Interviewer: The target is a DUF6795 domain-containing protein from Shewanella: MFDFLKKYDVHLSPEVHGVITLNGLPVEGITVERNLNYDKVYIDKTATDKEGKFHFPEINIRSRRPGKMLDETRNRQAIFAYYNNADYLLWLTTTDSVKPIKKFSEILNNLVCELTSPEMSYYLTNDEHPDFPYPVKSICHFVNEQPI

The starting binder is a nanobody, numbered sequentially rather than by antibody convention: EVQLVESGGGVVQPGGSLRLSCAASGFTFRYAVAYWYRQAAGIERELIASIIYFDLKEYVKSVKGRFTISRDNSENTMYLQMNSLRAEDTGLYYCAKYGDPSGSKPGALVVLEEYWGQGTLVTVSS

Computed backbone of the complex, before any changes:
Amino acid sequence: MFDFLKKYDVHLSPEVHGVITLNGLPVEGITVERNLNYDKVYIDKTATDKEGKFHFPEINIRSRRPGKMLDETRNRQAIFAYYNNADYLLWLTTTDSVKPIKKFSEILNNLVCELTSPEMSYYLTNDEHPDFPYPVKSICHFVNEQPI
Amino acid sequence: EVQLVESGGGVVQPGGSLRLSCAASGFTFRYAVAYWYRQAAGIERELIASIIYFDLKEYVKSVKGRFTISRDNSENTMYLQMNSLRAEDTGLYYCAKYGDPSGSKPGALVVLEEYWGQGTLVTVSS
Repeated sequence: MFDFLKKYDVHLSPEVHGVITLNGLPVEGITVERNLNYDKVYIDKTATDKEGKFHFPEINIRSRRPGKMLDETRNRQAIFAYYNNADYLLWLTTTDSVKPIKKFSEILNNLVCELTSPEMSYYLTNDEHPDFPYPVKSICHFVNEQPI
Repeated sequence: EVQLVESGGGVVQPGGSLRLSCAASGFTFRYAVAYWYRQAAGIERELIASIIYFDLKEYVKSVKGRFTISRDNSENTMYLQMNSLRAEDTGLYYCAKYGDPSGSKPGALVVLEEYWGQGTLVTVSS
């Protein structure tokens, strides 16, 4: 059996929709970068439109890493905005899952990020395993989630 | 030419401390996403610590609270302070940095090239 040659489906990131504001006003032309790390580092970039909106597609890959004997799954997702020579953290988390997480798909479908907001830490609710919430860092607002 | 050189490894007793350094040349750590990995014999490399975007730091559970990643951009050097060392921490320690994407277009997914040092050996034994 050649299990180490087998490729597995790995979900790296859901589709992302967001809006960036500065003092409540949308900001066009902000570069937004998504950095995804599992077996390699995958990066894509976009920019905000006239309404301050940005979008990233869902990313899934094929990888041999899940079939390796000592795989300790760590799937990192990071989204940053660049403005005026500064980086702004929109989303940072690490999970032990290679499958989609419904909570992430819901939240990342409507990110609302004000550049003057402080970075906060969150434990997002995990409906499947309530004792293991999802740690997330972000300047963005998450409906029905409280910072810690 | 991009080059990473690790140093600071050695033999230490359990409970001891070591400080690893990763000196970089041919690029700058300014906005770098950089990592420490370790590799025990016969095992694939394990990410143990990362430092991203203005000193945002993450650690795997096995080293959290014992290891501290940091960097000094004025000396273009990244560090790993290792305290309370255990026998299972024995291995080759590598620093890694991903190259800044040049020429990438909006919307295109880019797989970054990793730059690795040669590693520095840490042995924890009584």

Where does it sit?

Designer: Mostly against the target's beta strands. Every structure and binding effect we discuss is computed, not measured.

Interviewer: The first candidate has arginine in place of Tyr31, a CDR1 residue grazing target Asp87. What happens to binding?

Designer: It is predicted to strengthen, making this our template, the best design so far. Arg31 packs against target Phe80 and forms salt bridges with Glu33 and Asp87, so positive charge probably suits this acidic patch.

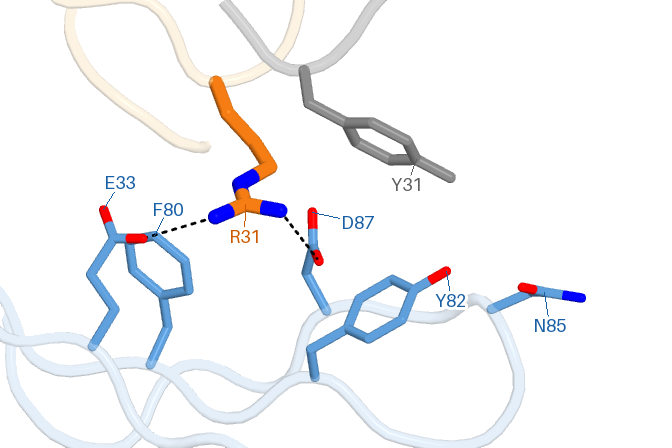
Arginine (orange) in place of Tyr31 (gray), with target Glu33, Phe80 and Asp87 in blue. Only one of the repeated predictions is pictured each time, with dashes for its possible hydrogen bonds; the discussion ignores those that don't recur across predictions.

Interviewer: CDR2's Glu58 bonds with target Arg76 and Thr94; CDR3's Tyr98 touches target Lys40 and Val41. How does aspartate in place of both compare?

Designer: It probably underperforms the template. Asp58 pairs with target Arg74 and Arg76, but Asp98 reaches only Val41. Lost packing may be responsible.

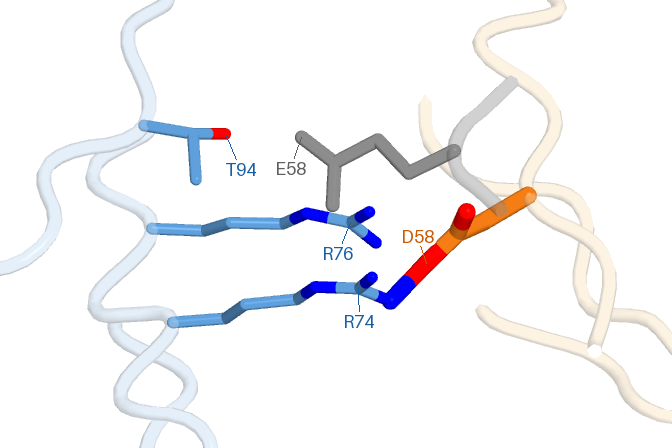
Aspartate in place of Glu58, near target Arg74, Arg76 and Thr94.

Interviewer: Might phenylalanine in place of CDR2's Tyr53, which hydrogen-bonds to target Asn35, and histidine in place of Glu58 weaken binding?

Designer: No, predicted binding is similar, so the template stays. Phe53 keeps the packing, while both positions lose their polar bonds, which seem dispensable.

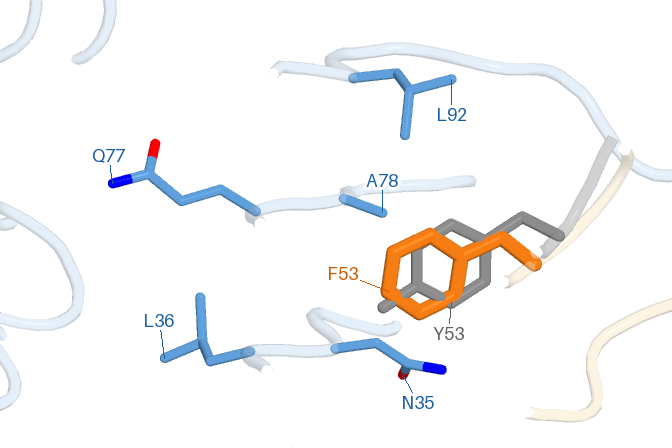
Phenylalanine in place of Tyr53, near target Asn35, Ala78 and Leu92.

Interviewer: CDR3's Val110 and Leu112 pair with the target backbone at Ile43 and Val41. Does methionine in place of each improve complementarity?

Designer: No, modelled binding is about level, and we keep neither. Both backbone bonds persist, which may explain the tolerance.

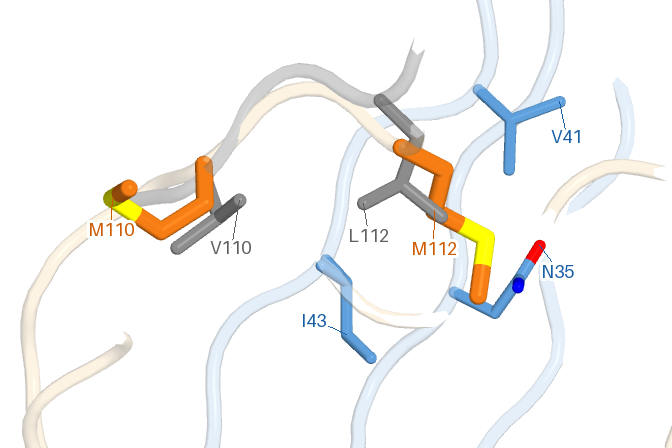
Methionine in place of Val110 and Leu112, near target Val41 and Ile43.

Interviewer: CDR2's Phe54 contacts target Phe80, Asp87, Tyr88 and Leu89; CDR3's Pro101 touches target Ile43. Would tyrosine in place of Phe54 and serine in place of Pro101 leave binding unaffected?

Designer: No, predicted binding rises, and both carry forward. Tyr54 touches less, but Ser101 hydrogen-bonds to target Glu33 and Lys45, a plausible but unisolated contribution.

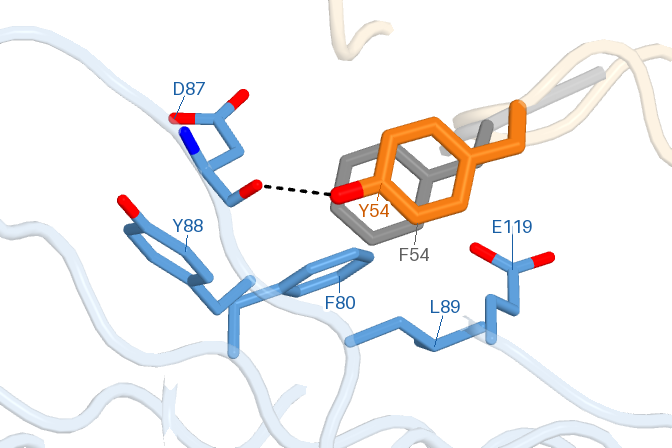
Tyrosine in place of Phe54, near target Phe80 and Asp87.

Interviewer: How would you classify phenylalanine in place of both Tyr54 and CDR2's Ile52, which leans on target Arg76?

Designer: Computed binding increases, giving a new template. Phe52 spans target Asn35, Asn37, Arg76, Gln77, Ala78 and Leu92, and Phe54 regains Leu89. Broader packing probably helps.

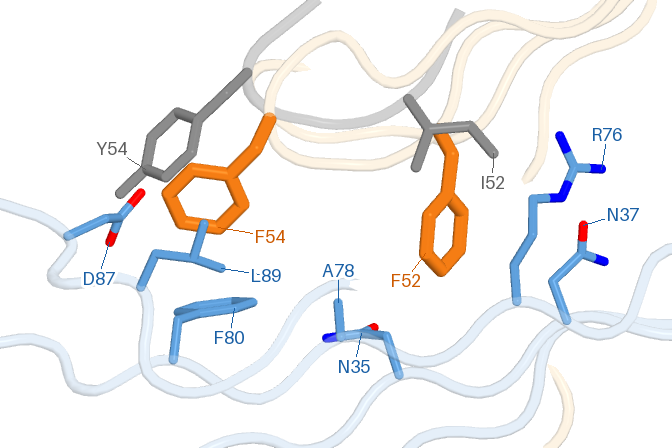
Phenylalanine in place of Ile52 and Tyr54, near target Arg76 and Phe80.

Interviewer: What follows from asparagine in place of Phe54 and glycine in place of Leu112, which rests against target Val41 and Ile43?

Designer: Much weaker predicted binding. The binder shifts, Asn54 makes no lasting contact, and Gly112 keeps only its backbone bond. Lost hydrophobic contact is the likely cost.

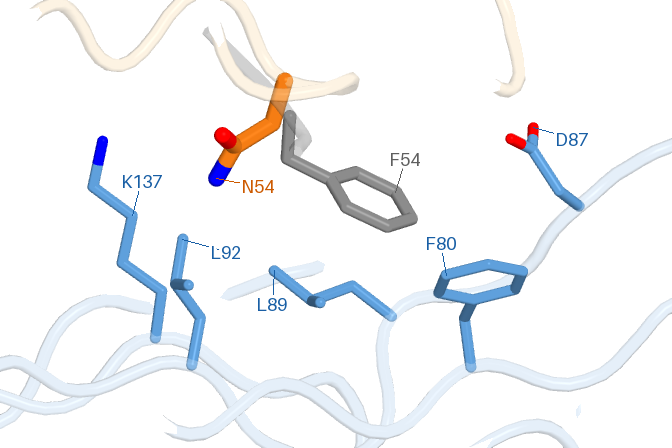
Asparagine in place of Phe54, near target Phe80, Asp87 and Leu89.

Interviewer: CDR3's Ser104, like Ser101, bonds to target Lys45. Evaluate arginine in place of both, glutamate in place of Phe52, and valine in place of Leu112.

Designer: That probably falls far below the template. Val112 keeps its contacts, but Glu52 reaches only target Arg76, and the arginines lose the serines' bonds. Glu52's new salt bridge apparently cannot compensate.

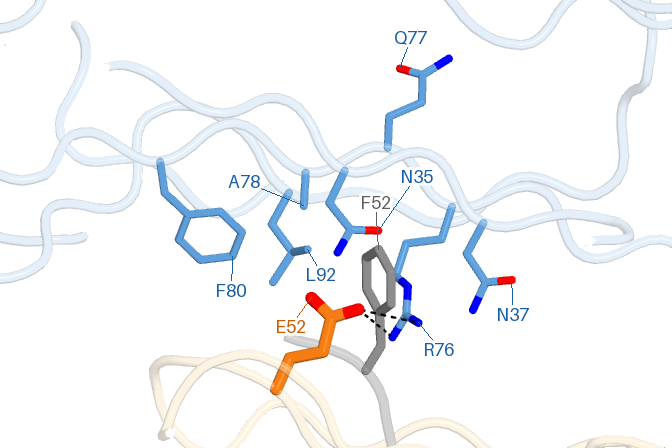
Glutamate in place of Phe52, near target Asn35, Arg76 and Leu92.

Interviewer: Might valine in place of Ser104, with glutamate in place of Ser102, which has no stable partner, bind more poorly?

Designer: No, it is expected to bind better and becomes the template. Both residues make backbone hydrogen bonds with target Lys45, and Val104 meets Ile43, plausibly a good hydrophobic match.

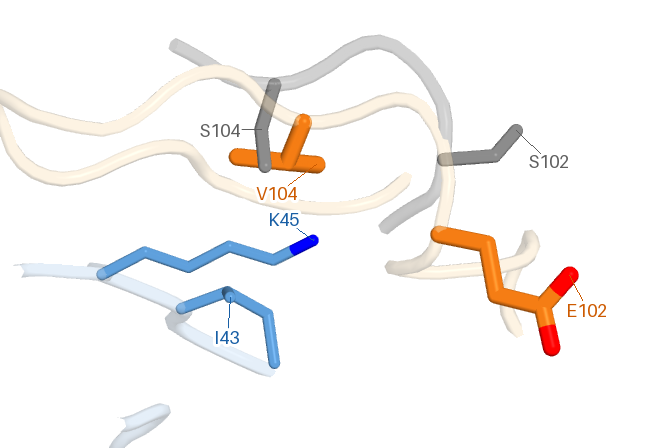
Valine in place of Ser104 and glutamate in place of Ser102, near target Ile43 and Lys45.

Interviewer: Glu58 now pairs with target Arg74; CDR3's Leu109 touches target Tyr42, Ile43, Asp44 and Ile59. Do arginine in place of Glu58 and asparagine in place of Leu109 improve the fit?

Designer: No, predicted binding worsens greatly. No reliable placement emerges, so charge repulsion and lost hydrophobic packing are only guesses.

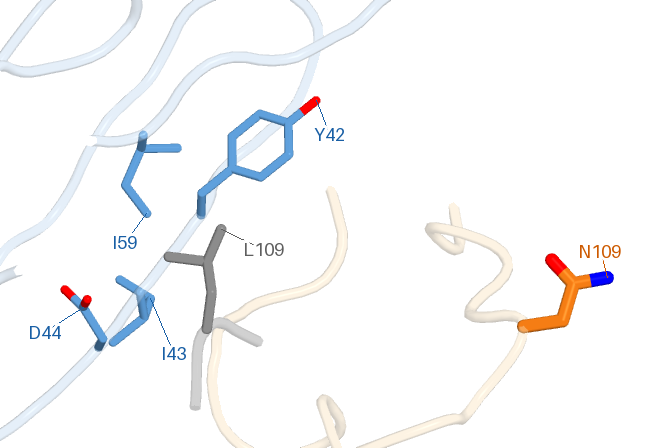
Asparagine in place of Leu109, overlaid on the template's pose, near target Tyr42 and Ile59.

Interviewer: Would methionine in place of Leu109, alone, leave binding unaffected?

Designer: Essentially yes, as modelled, so leucine stays. Methionine keeps the same partners and adds target Leu36, suggesting either hydrophobic side chain serves.

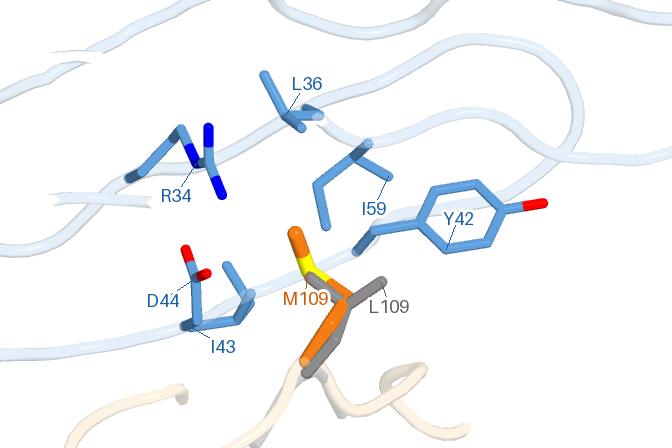
Methionine in place of Leu109, near target Leu36, Tyr42 and Ile59.

Interviewer: Classify proline in place of Tyr53, serine in place of Glu102, and glutamate in place of CDR3's Ala108 and Val111. Tyr53 contacts target Asn35 and Phe80, Ala108 skims target Ile43 and Asp44, and Val111 touches target Lys40 and Tyr42.

Designer: Predicted binding increases, and all four enter the template. Glu111 retains the packing and adds a salt bridge to target Lys40, while the others make only glancing contact. That bridge may help, though no edit is isolated.

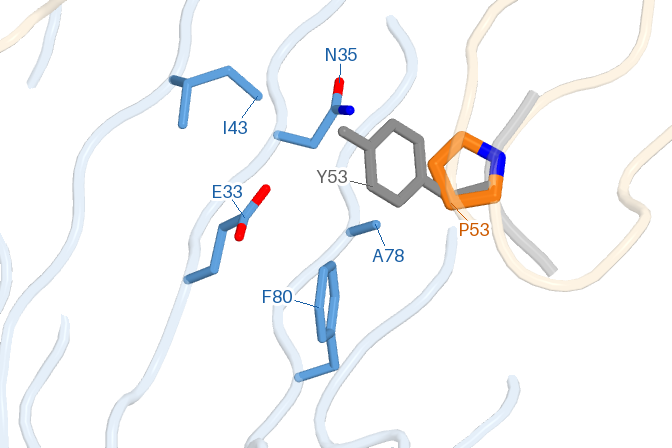
Proline in place of Tyr53, near target Asn35, Ala78 and Phe80.

Interviewer: What comes of serine in place of Tyr98 and glycine in place of Glu111, both now touching target Lys40?

Designer: Computed binding weakens. Ser98 reaches only target Val41, and Gly111 loses the salt bridge, so releasing Lys40 may be the cost.

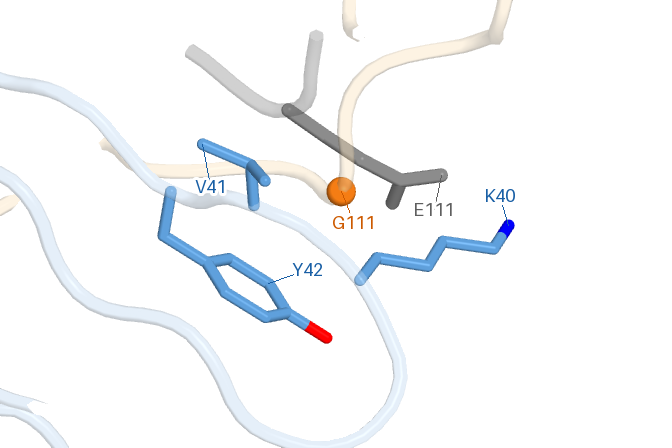
Glycine in place of Glu111, near target Lys40, Val41 and Tyr42.

Interviewer: CDR1's Arg30 forms a salt bridge with target Asp87, which Phe54 also touches. How do serine in place of Arg30 and glycine in place of Phe54 fare?

Designer: Probably far worse than the template. Gly54 makes a backbone bond with target Asp87, seemingly too little to replace the lost bridge and ring.

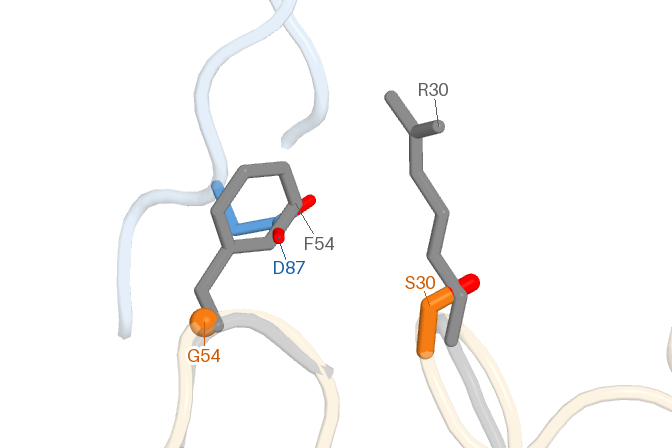
Glycine in place of Phe54 and serine in place of Arg30, near target Asp87, with the template overlaid on the new pose.

Interviewer: Might leucine in place of Arg30 and tyrosine in place of Leu112, beside target Val41 and Ile43, reduce binding?

Designer: Yes, poorer binding is expected. Tyr112 preserves those contacts while Leu30 loses target Asp87. The missing bridge is suspect, though tyrosine's bulk could contribute.

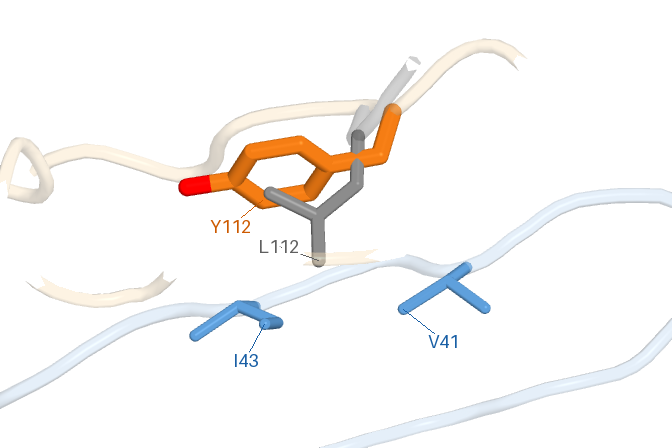
Tyrosine in place of Leu112, near target Val41 and Ile43.

Interviewer: CDR2's Ser50 hydrogen-bonds to target Arg76. Does complementarity improve with valine in place of Ser50, aspartate in place of Ser101, proline in place of Val110, and tryptophan in place of Glu111?

Designer: No, modelled binding worsens sharply. The binder moves, Asp101 keeps target Lys45 but loses Glu33, and the other three disengage. Proline lacks an amide hydrogen and may break the backbone pairing, while aspartate may repel Glu33.

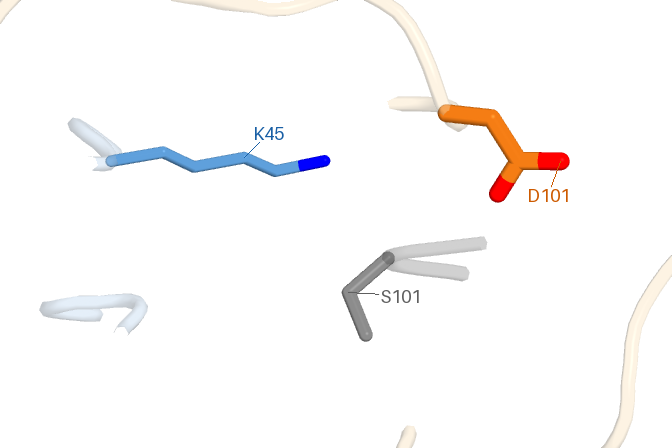
Aspartate in place of Ser101, near target Lys45, with the template overlaid on the new pose.

Interviewer: Would tryptophan in place of Tyr98, against target Lys40 and Val41, leave binding unaffected?

Designer: Yes, predicted binding is essentially unchanged, so tyrosine stays. Tryptophan covers the same residues, suggesting either ring suffices.

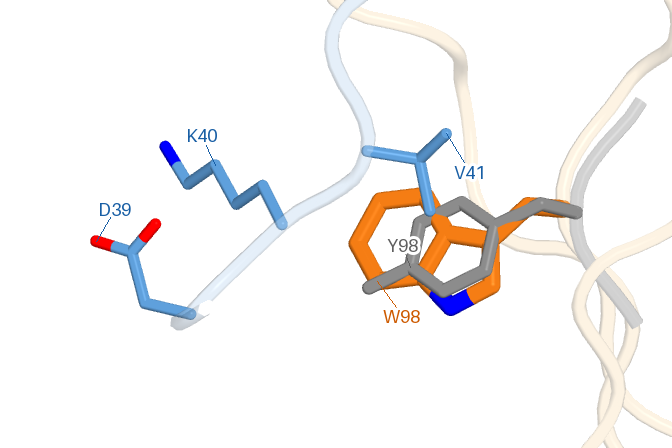
Tryptophan in place of Tyr98, near target Asp39, Lys40 and Val41.

Interviewer: Which design is best overall?

Designer: The current template, predicted to bind far better than the start, with the edited residues Arg31, Phe52, Pro53, Ser101, Val104, Glu108 and Glu111: EVQLVESGGGVVQPGGSLRLSCAASGFTFRRAVAYWYRQAAGIERELIASIFPFDLKEYVKSVKGRFTISRDNSENTMYLQMNSLRAEDTGLYYCAKYGDSSGVKPGELVELEEYWGQGTLVTVSS

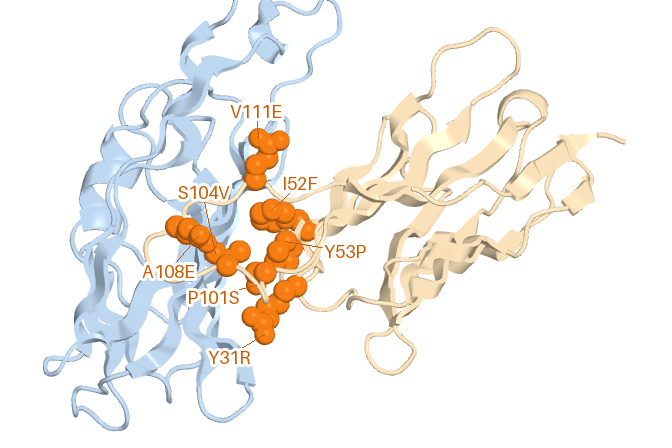
The final complex, with the target pale blue, the binder pale orange and side chains differing from the start as orange spheres.

Interviewer: What does this target want from a binder?

Designer: The predictions favor arginines at binder positions 30 and 31 beside target Asp87, and aromatic rings at 52 and 54 over the surface around target Ala78, Phe80 and Leu92.

In CDR3, they favor backbone pairing with target Val41, Ile43 and Lys45. Around it, the binder seems best served by an aromatic at 98, a small hydrogen-bond donor at 101, hydrophobic side chains at 104, 109 and 112, and an acid at 111 facing target Lys40.

They disfavor stripping those rings or charges, glycine at 112, and proline in the paired stretch. Most of this is inferred from combined edits; only the gain from Arg31 is isolated.